Biochemist: The target is a bacterial radical SAM protein, possibly just one domain of it, and the binder is a nanobody. Both chains are numbered sequentially, without an antibody numbering scheme.

Target: MSVATTLKKSRHIIRMNTSGHGNLIHKRNIIPDLHGLVDAISVSLNGETAEKYFILHRPIFGLKTFDAILDFIRESKRYIPRVYMSTIDLPDNWKPGMPGIDVDACRRIAESLQVEFRLRPYLDAYEET

Starting nanobody: QVQLQESGGGLVQAGGSLRLSCAASGRTNSIFYMGWFRQAPGKEREFVATISRITGSPYYTDSVKGRFTISRDNAKNTVYLQMNSLKPDDTAVYYCAASERFASLFGGGSSDNYWGQGTQVTVSS

Here is the predicted structure of the unmutated complex.
Amino acid sequence: MSVATTLKKSRHIIRMNTSGHGNLIHKRNIIPDLHGLVDAISVSLNGETAEKYFILHRPIFGLKTFDAILDFIRESKRYIPRVYMSTIDLPDNWKPGMPGIDVDACRRIAESLQVEFRLRPYLDAYEET
Amino acid sequence: QVQLQESGGGLVQAGGSLRLSCAASGRTNSIFYMGWFRQAPGKEREFVATISRITGSPYYTDSVKGRFTISRDNAKNTVYLQMNSLKPDDTAVYYCAASERFASLFGGGSSDNYWGQGTQVTVSS
């Protein structure tokens, strides 16, 4: 609280990037704690369905993780001025036999949530190999 | 306000099938999940299935997986529960529920759900 409050008074912009698992990890809604402290939040959603997300990430909290992230994004809109949903532009067979992500479907999810959409390039690690 | 209208309940023999429908009306633009709960005599209301209206991702309780299928028709603001291979243990009042949050309809608990009046499903041996 105090460090973020001090930075806010000095007009610094506070930005946060997250996978959106915080409410599952803490077993409560943690986003009200960010009210007045975080100016922008970017939430990663790398998959367009619960099944696709599960295949790509094998999350500890299982299939329900996907929609828990969507809840996290919706809650963020209630407390944080700027909310982004980000998705990696992941092609089919980025790893042999693995599916990619349907970016247009992810964009439609962001539109349905009325949040800004940010497409992140996949190429940094791939191009260096 | 959101109103939910269930239909399709009834009496069926074990092994049979029923299809429940739930139509939502009113201010539905913030309703992202619709689903079904059931309450058997002497038991607490329990989760059966939910579906995202945005992505179509379905979720089921373990006892109905492979037998029940939830689906949606967003143009009609309606969800369906196709119930196959019905067993006497499936006998219950089935309630439609709607929420803007997934946690309210799956494992979370919240007073923000909208509820239908319920439809009786009775499975005889």

Where is the site?

Structural biologist: It is mostly helical, taking in the target's A50, L63, K64, F66, D67, A68, L70, D71, R74, I109 and S112, with E48 and T49 in a loop. Hydrophobic side chains lie among charged ones. Every structure and binding outcome here is computed, and nothing is measured. Each candidate is compared with the baseline, the best design so far.

Biochemist: Does F106I, in CDR3, favour binding or disfavour it?

Structural biologist: Favours it, the prediction says. The binder's F106 rests against the target's K64, whereas the smaller, branched isoleucine makes no lasting contact. Losing a contact doesn't explain a gain, though isoleucine may suit the loop's shape better. F106I joins the baseline.

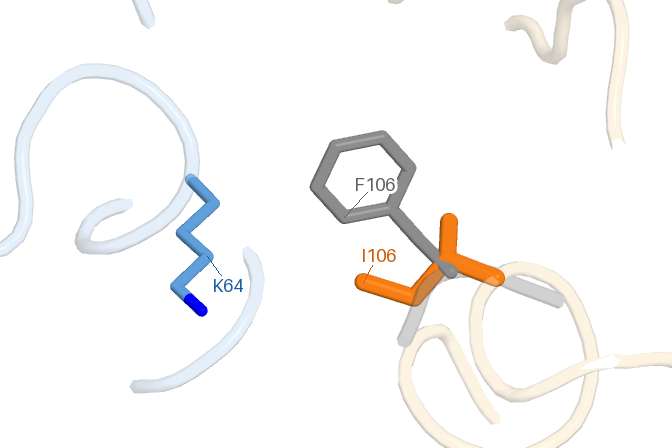
F106I beside the target's K64, with the old side chain gray, the new one orange and target residues blue. These views use one predicted model apiece and draw its polar contacts as dashes; the discussion ignores those that don't recur across predictions.

Biochemist: Summarise the predicted consequence of S104P, also in CDR3.

Structural biologist: Greatly reduced binding is predicted. The binder's S104 has no persistent target contact, yet with proline the nanobody cannot be placed reliably. Proline restricts the backbone and removes its amide hydrogen, so it may distort the neighbouring F102 and A103, whose backbone hydrogen-bonds to the target's D71. The baseline keeps serine.

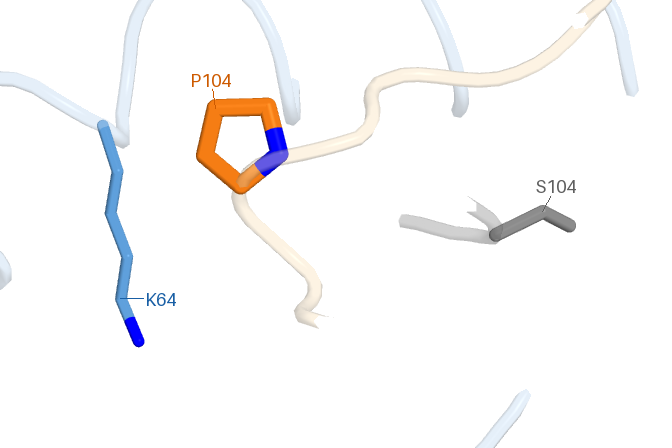
S104P laid onto the earlier design's pose, with the target's K64.

Biochemist: Tell me what S52N/S104P does to affinity.

Structural biologist: Lowers it sharply, in the prediction. The binder's S52, in CDR2, only grazes the target's D67, and S104 makes no stable contact. With both replaced, no dependable pose emerges. The proline alone already does that, so we learn little about asparagine. Neither edit is kept.

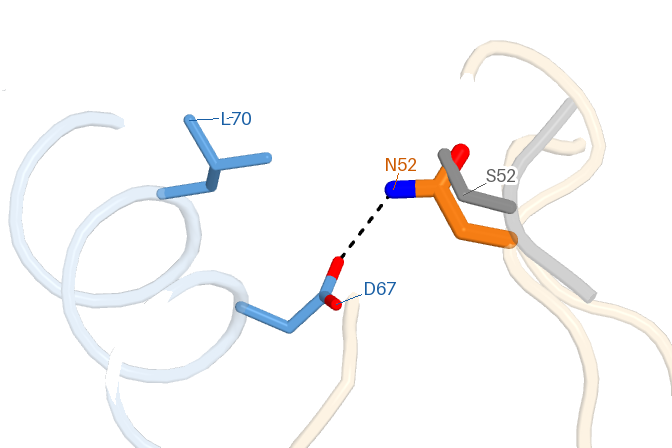
S52N with the target's D67 and L70.

Biochemist: Is binding worse or better with I54Y, in CDR2?

Structural biologist: Predicted to be much worse. The binder's I54 nestles against the target's I109 and S112, and with tyrosine the binding position becomes uncertain. I infer that this spot suits a compact aliphatic group better than a long ring with a polar tip. Isoleucine stays.

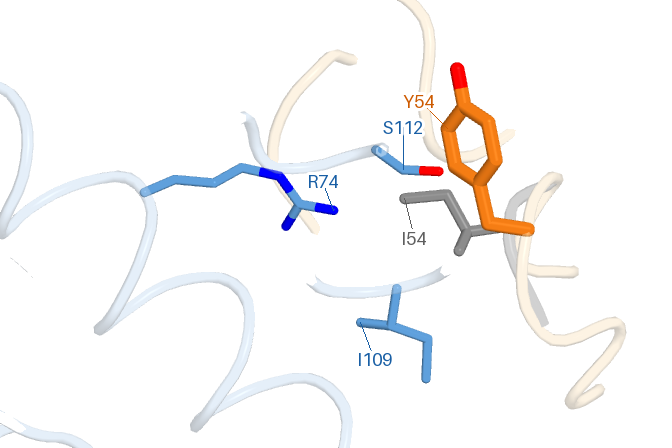
I54Y laid onto the earlier design's pose, with the target's R74, I109 and S112.

Biochemist: After P58W/Y59N, both in CDR2, how well does this nanobody bind?

Structural biologist: Probably far less well, going by the prediction. The binder's P58 only brushes the target's L63, but Y59 lies across A50, L63, K64 and D67, hydrogen-bonding to D67 and the L63 backbone. The variant finds no convincing pose. Asparagine cannot cover what that ring covers, while tryptophan adds bulk and removes proline's constraint. Either could be responsible, and both are dropped.

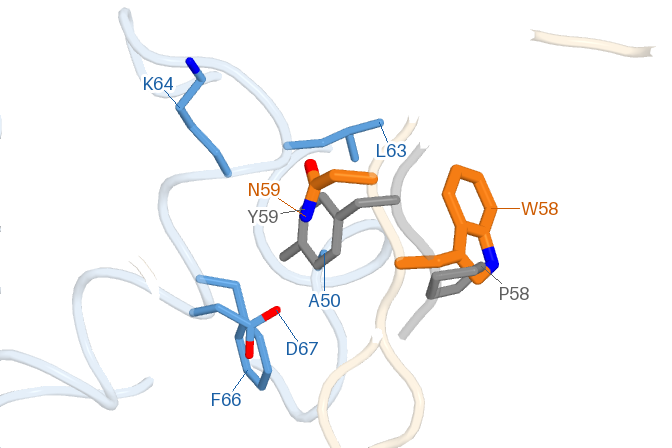
P58W/Y59N with the target's A50, L63, K64, F66 and D67.

Biochemist: Does Y33F/S57T weaken or strengthen binding?

Structural biologist: Weakens it greatly, as modelled. The binder's Y33, in CDR1, leans on the target's D67 and hydrogen-bonds to it, while S57, in CDR2, hydrogen-bonds to the backbone of the target's A50. The variant has no trustworthy placement. Phenylalanine lacks the hydroxyl that suits a carboxylate, and threonine's extra methyl may crowd a close backbone contact. I can't separate the effects, and the baseline stands.

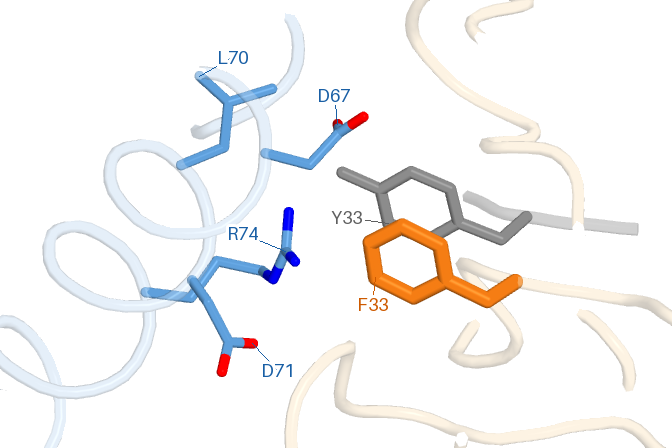
Y33F with the target's D67, L70, D71 and R74.

Biochemist: Does S52N/S57N, within CDR2, favour binding or disfavour it?

Structural biologist: Strongly disfavours it, by prediction. The binder's serines provide a light touch on the target's D67 and the hydrogen bond to A50, respectively. With asparagines, the complex has no well-defined arrangement. An amide can still hydrogen-bond, but its different reach may be wrong at one or both positions. The serines remain.

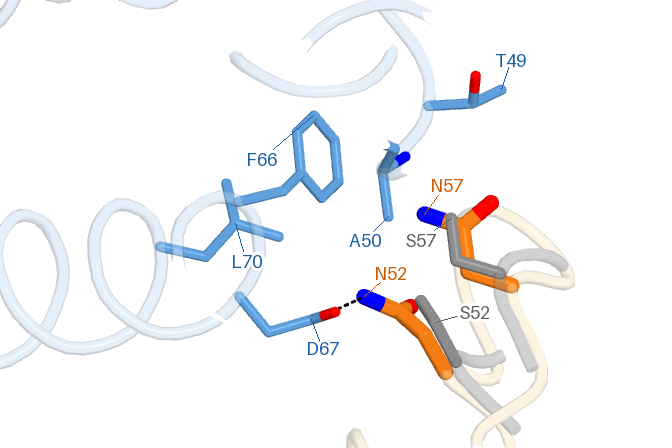
S52N/S57N with the target's T49, A50, F66, D67 and L70.

Biochemist: Summarise the predicted consequence of S52H/S57M at those same positions.

Structural biologist: Much reduced binding is expected, and the pose is again unresolved. Histidine puts a ring where the binder's S52 skims the target's D67, and methionine has no hydroxyl to offer the A50 backbone. Crowding or the missing bond could explain it, but neither edit is isolated. Both are discarded.

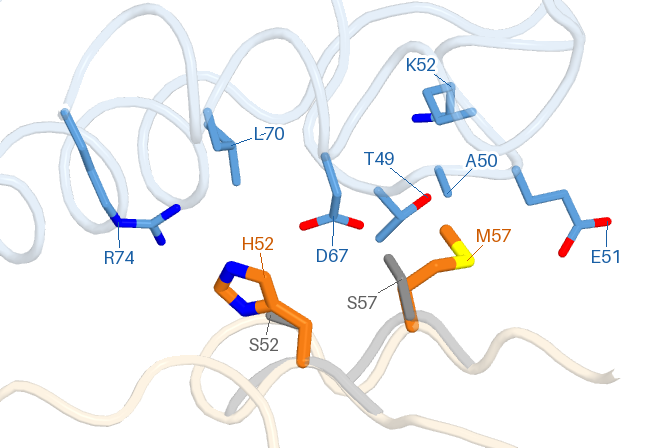
S52H/S57M laid onto the earlier design's pose, with the target's T49, A50, E51, K52, D67, L70 and R74.

Biochemist: Tell me what Y33K, in CDR1, does to affinity.

Structural biologist: Lowers the predicted affinity by a wide margin. The binder's Y33 offers the target's D67 both a ring and a hydrogen bond, and with lysine no reliable pose forms. A positive charge might seem to suit aspartate, but a flexible chain probably cannot replace that rigid support, and the target's R74 is nearby. Tyrosine is retained.

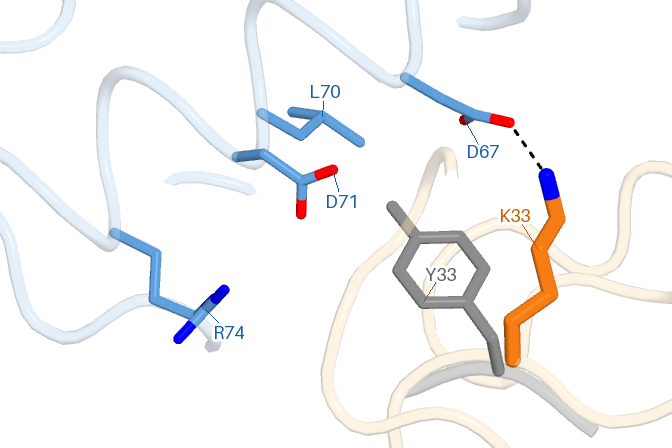
Y33K with the target's D67, L70, D71 and R74.

Biochemist: Is binding worse or better with Y33K/Y59D, spanning CDR1 and CDR2?

Structural biologist: Far worse, according to the prediction. The binder's K33 does form a salt bridge with the target's D67, but D59 keeps none of tyrosine's contacts, and the pose shifts. The binder's S57 loses its bond to A50, F102 leaves K64 and gains contact with L70 and D71, and R101 approaches the target's like-charged R74. The salt bridge apparently cannot make up for all that, so the baseline is unchanged.

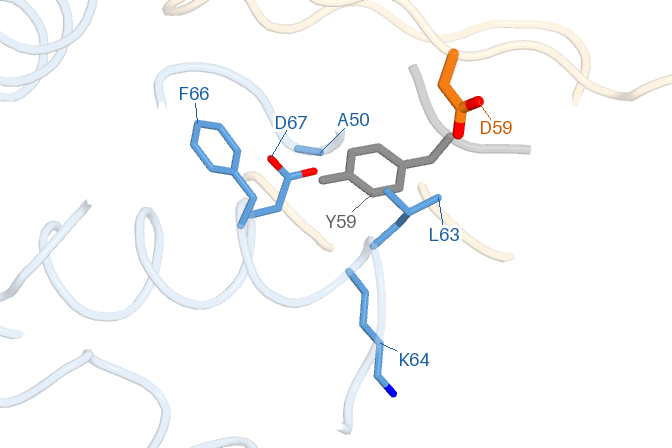
Y59D with the target's A50, L63, K64, F66 and D67.

Biochemist: After G108R/G109P, in CDR3, how well does it bind?

Structural biologist: Probably better than before, as computed. Neither binder position holds a contact with the target before or after, so contacts don't explain it. Replacing flexible glycines may steady the loop, and the added charge could matter too, but I can't credit either edit alone. Both join F106I in the baseline.

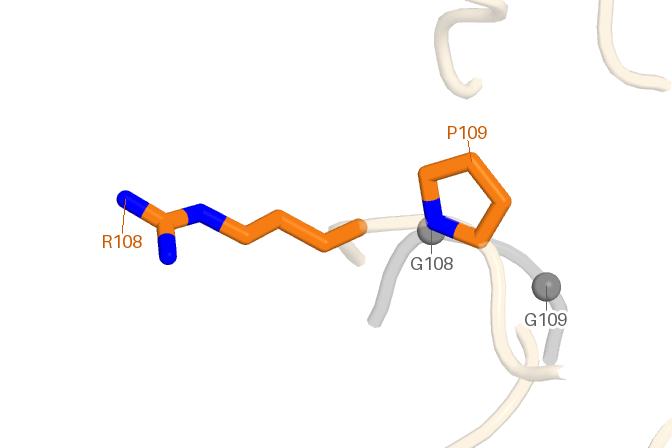
G108R/G109P, with no target residue near enough to be drawn.

Biochemist: Does S52N/I106F, in CDR2 and CDR3, weaken or strengthen binding?

Structural biologist: Weakens it, the prediction says. The binder's N52 turns a glancing contact with the target's D67 into a hydrogen bond, and the restored F106 meets the target's K64 again. So added contacts need not help. Undoing the favourable F106I may account for the loss, leaving asparagine's own effect unclear. Neither is adopted.

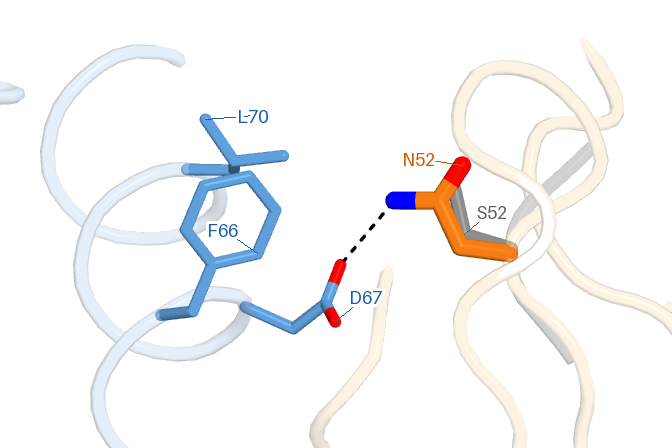
S52N with the target's F66, D67 and L70.

Biochemist: Does S52N/I54Y, both in CDR2, favour binding or disfavour it?

Structural biologist: Heavily disfavours it, as modelled. The binder's N52 again hydrogen-bonds to the target's D67. But where the baseline's I54 sits against the target's S112, tyrosine finds no stable partner, and the binder's T55 loses contact with the target's I109. Given its earlier result alone, I suspect the tyrosine of unseating this part of the loop. The baseline holds.

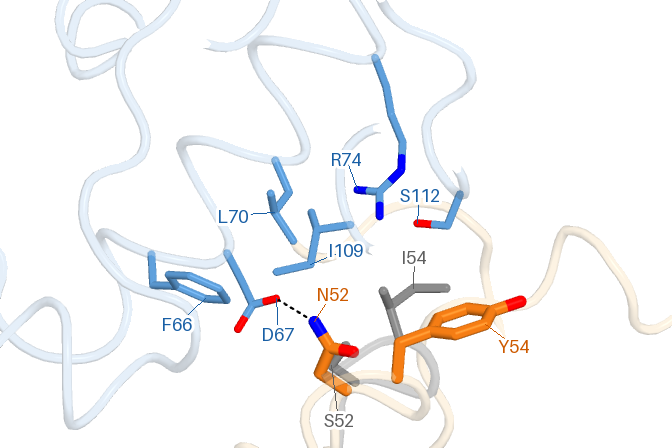
S52N/I54Y with the target's F66, D67, L70, R74, I109 and S112.

Biochemist: Summarise the predicted consequence of S104P now that the baseline carries G108R/G109P.

Structural biologist: Sharply reduced binding is predicted here too. The binder's S104 still has no regular partner on the target, and proline still leaves the pose uncertain. That fits a backbone requirement at this point in CDR3 which the edits further along don't relieve. Serine stays.

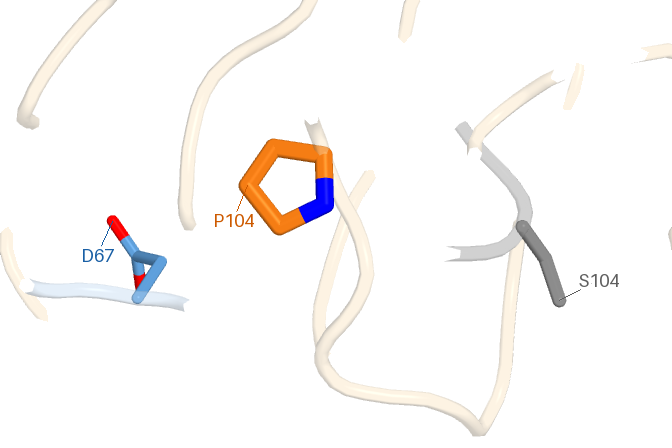
S104P laid onto the earlier design's pose, with the target's D67.

Biochemist: Tell me what T55S/I106F, in CDR2 and CDR3, does to affinity.

Structural biologist: Lowers it a great deal, by computation. The binder's T55 touches the target's F66 and I109, whereas serine, lacking the methyl, reaches only F66. The binder's F106 regains the target's K64. This drop exceeds that for S52N/I106F, which suggests the methyl matters on this hydrophobic patch, though T55S isn't tested alone. Both edits are left out.

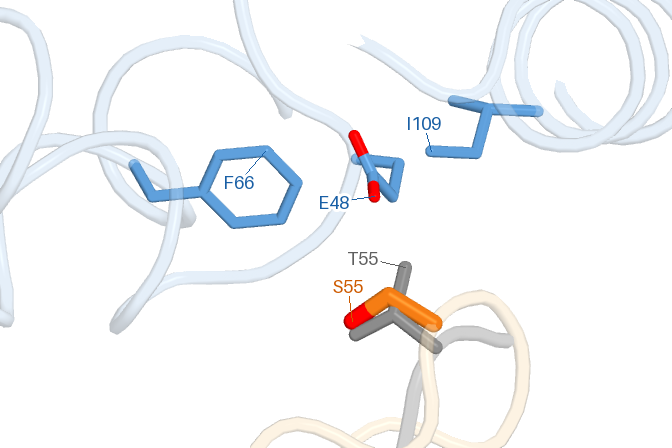
T55S with the target's E48, F66 and I109.

Biochemist: Is binding worse or better with I54Y alone on the current baseline?

Structural biologist: Much worse, in the prediction. The binder's I54 rests on the target's S112, and with tyrosine the nanobody has no credible placement. Since this happens on both backgrounds, a poor local fit for the ring seems likely. Isoleucine is kept.

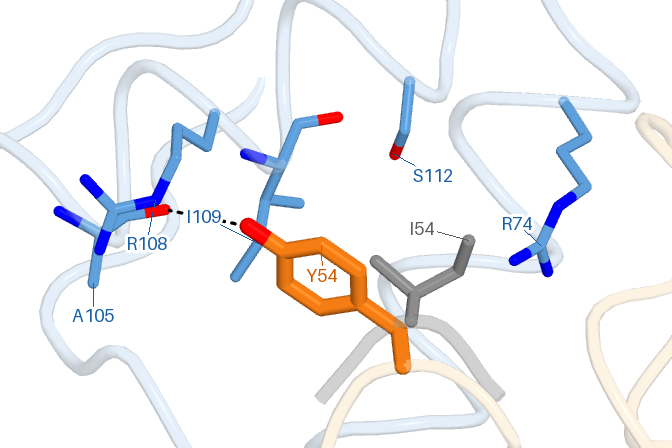
I54Y with the target's R74, A105, R108, I109 and S112.

Biochemist: After N29S/S104P, in CDR1 and CDR3, how well does it bind?

Structural biologist: Far less well than the baseline is the prediction. Neither the binder's N29 nor S104 consistently touches the target, and the variant cannot be positioned with confidence. S104P suffices for that, so N29S shows no rescue and its own effect is unknown. Neither is carried forward.

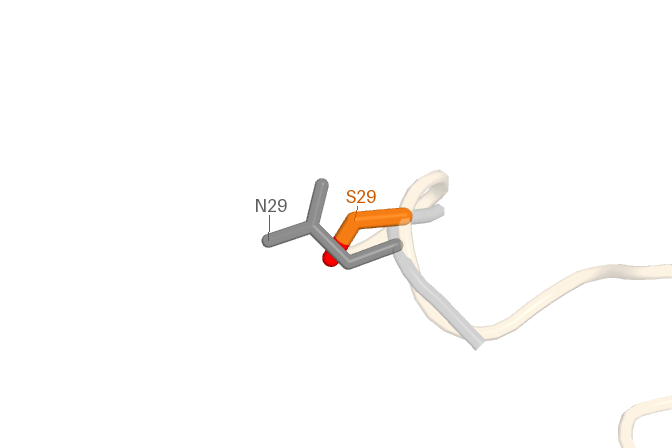
N29S laid onto the earlier design's pose, with no target residue close enough to be drawn.

Biochemist: Which design comes out best overall?

Structural biologist: The one carrying F106I/G108R/G109P. It is predicted to bind better than the starting nanobody, with moderate confidence in the interface.

Final nanobody: QVQLQESGGGLVQAGGSLRLSCAASGRTNSIFYMGWFRQAPGKEREFVATISRITGSPYYTDSVKGRFTISRDNAKNTVYLQMNSLKPDDTAVYYCAASERFASLIGRPSSDNYWGQGTQVTVSS

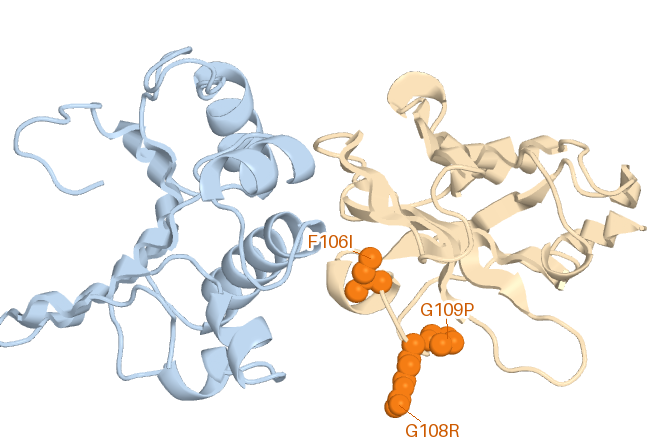
The whole final complex, with the target pale blue, the binder pale orange and side chains that differ from the start as orange spheres.

Biochemist: So what does this target want from a binder?

Structural biologist: The predictions favour tyrosines at binder positions 33 and 59, offering rings and hydroxyls around the target's D67. In the final model, Y33 also hydrogen-bonds to the target's R74, which the binder's F32 lies against, and Y59 spreads over A50, L63 and K64.

In CDR2 they favour compact side chains: isoleucine at 54 against the target's S112, threonine at 55 against F66 and I109, and serine at 57 bonding to the A50 backbone. The evidence for 55, 57 and 59 comes only from combined edits, as does the weaker case for keeping S52.

In CDR3, the binder's F102 covers the target's K64 and D67, and the backbone of F102 and A103 engages D71. The predicted gains come further along, from I106 and the R108/P109 pair, none of which holds a target contact, so they may act through loop shape.

The predictions argue against proline at binder position 104, tyrosine at 54 and lysine at 33, and against accepting a new hydrogen bond or salt bridge at the expense of the existing close fit.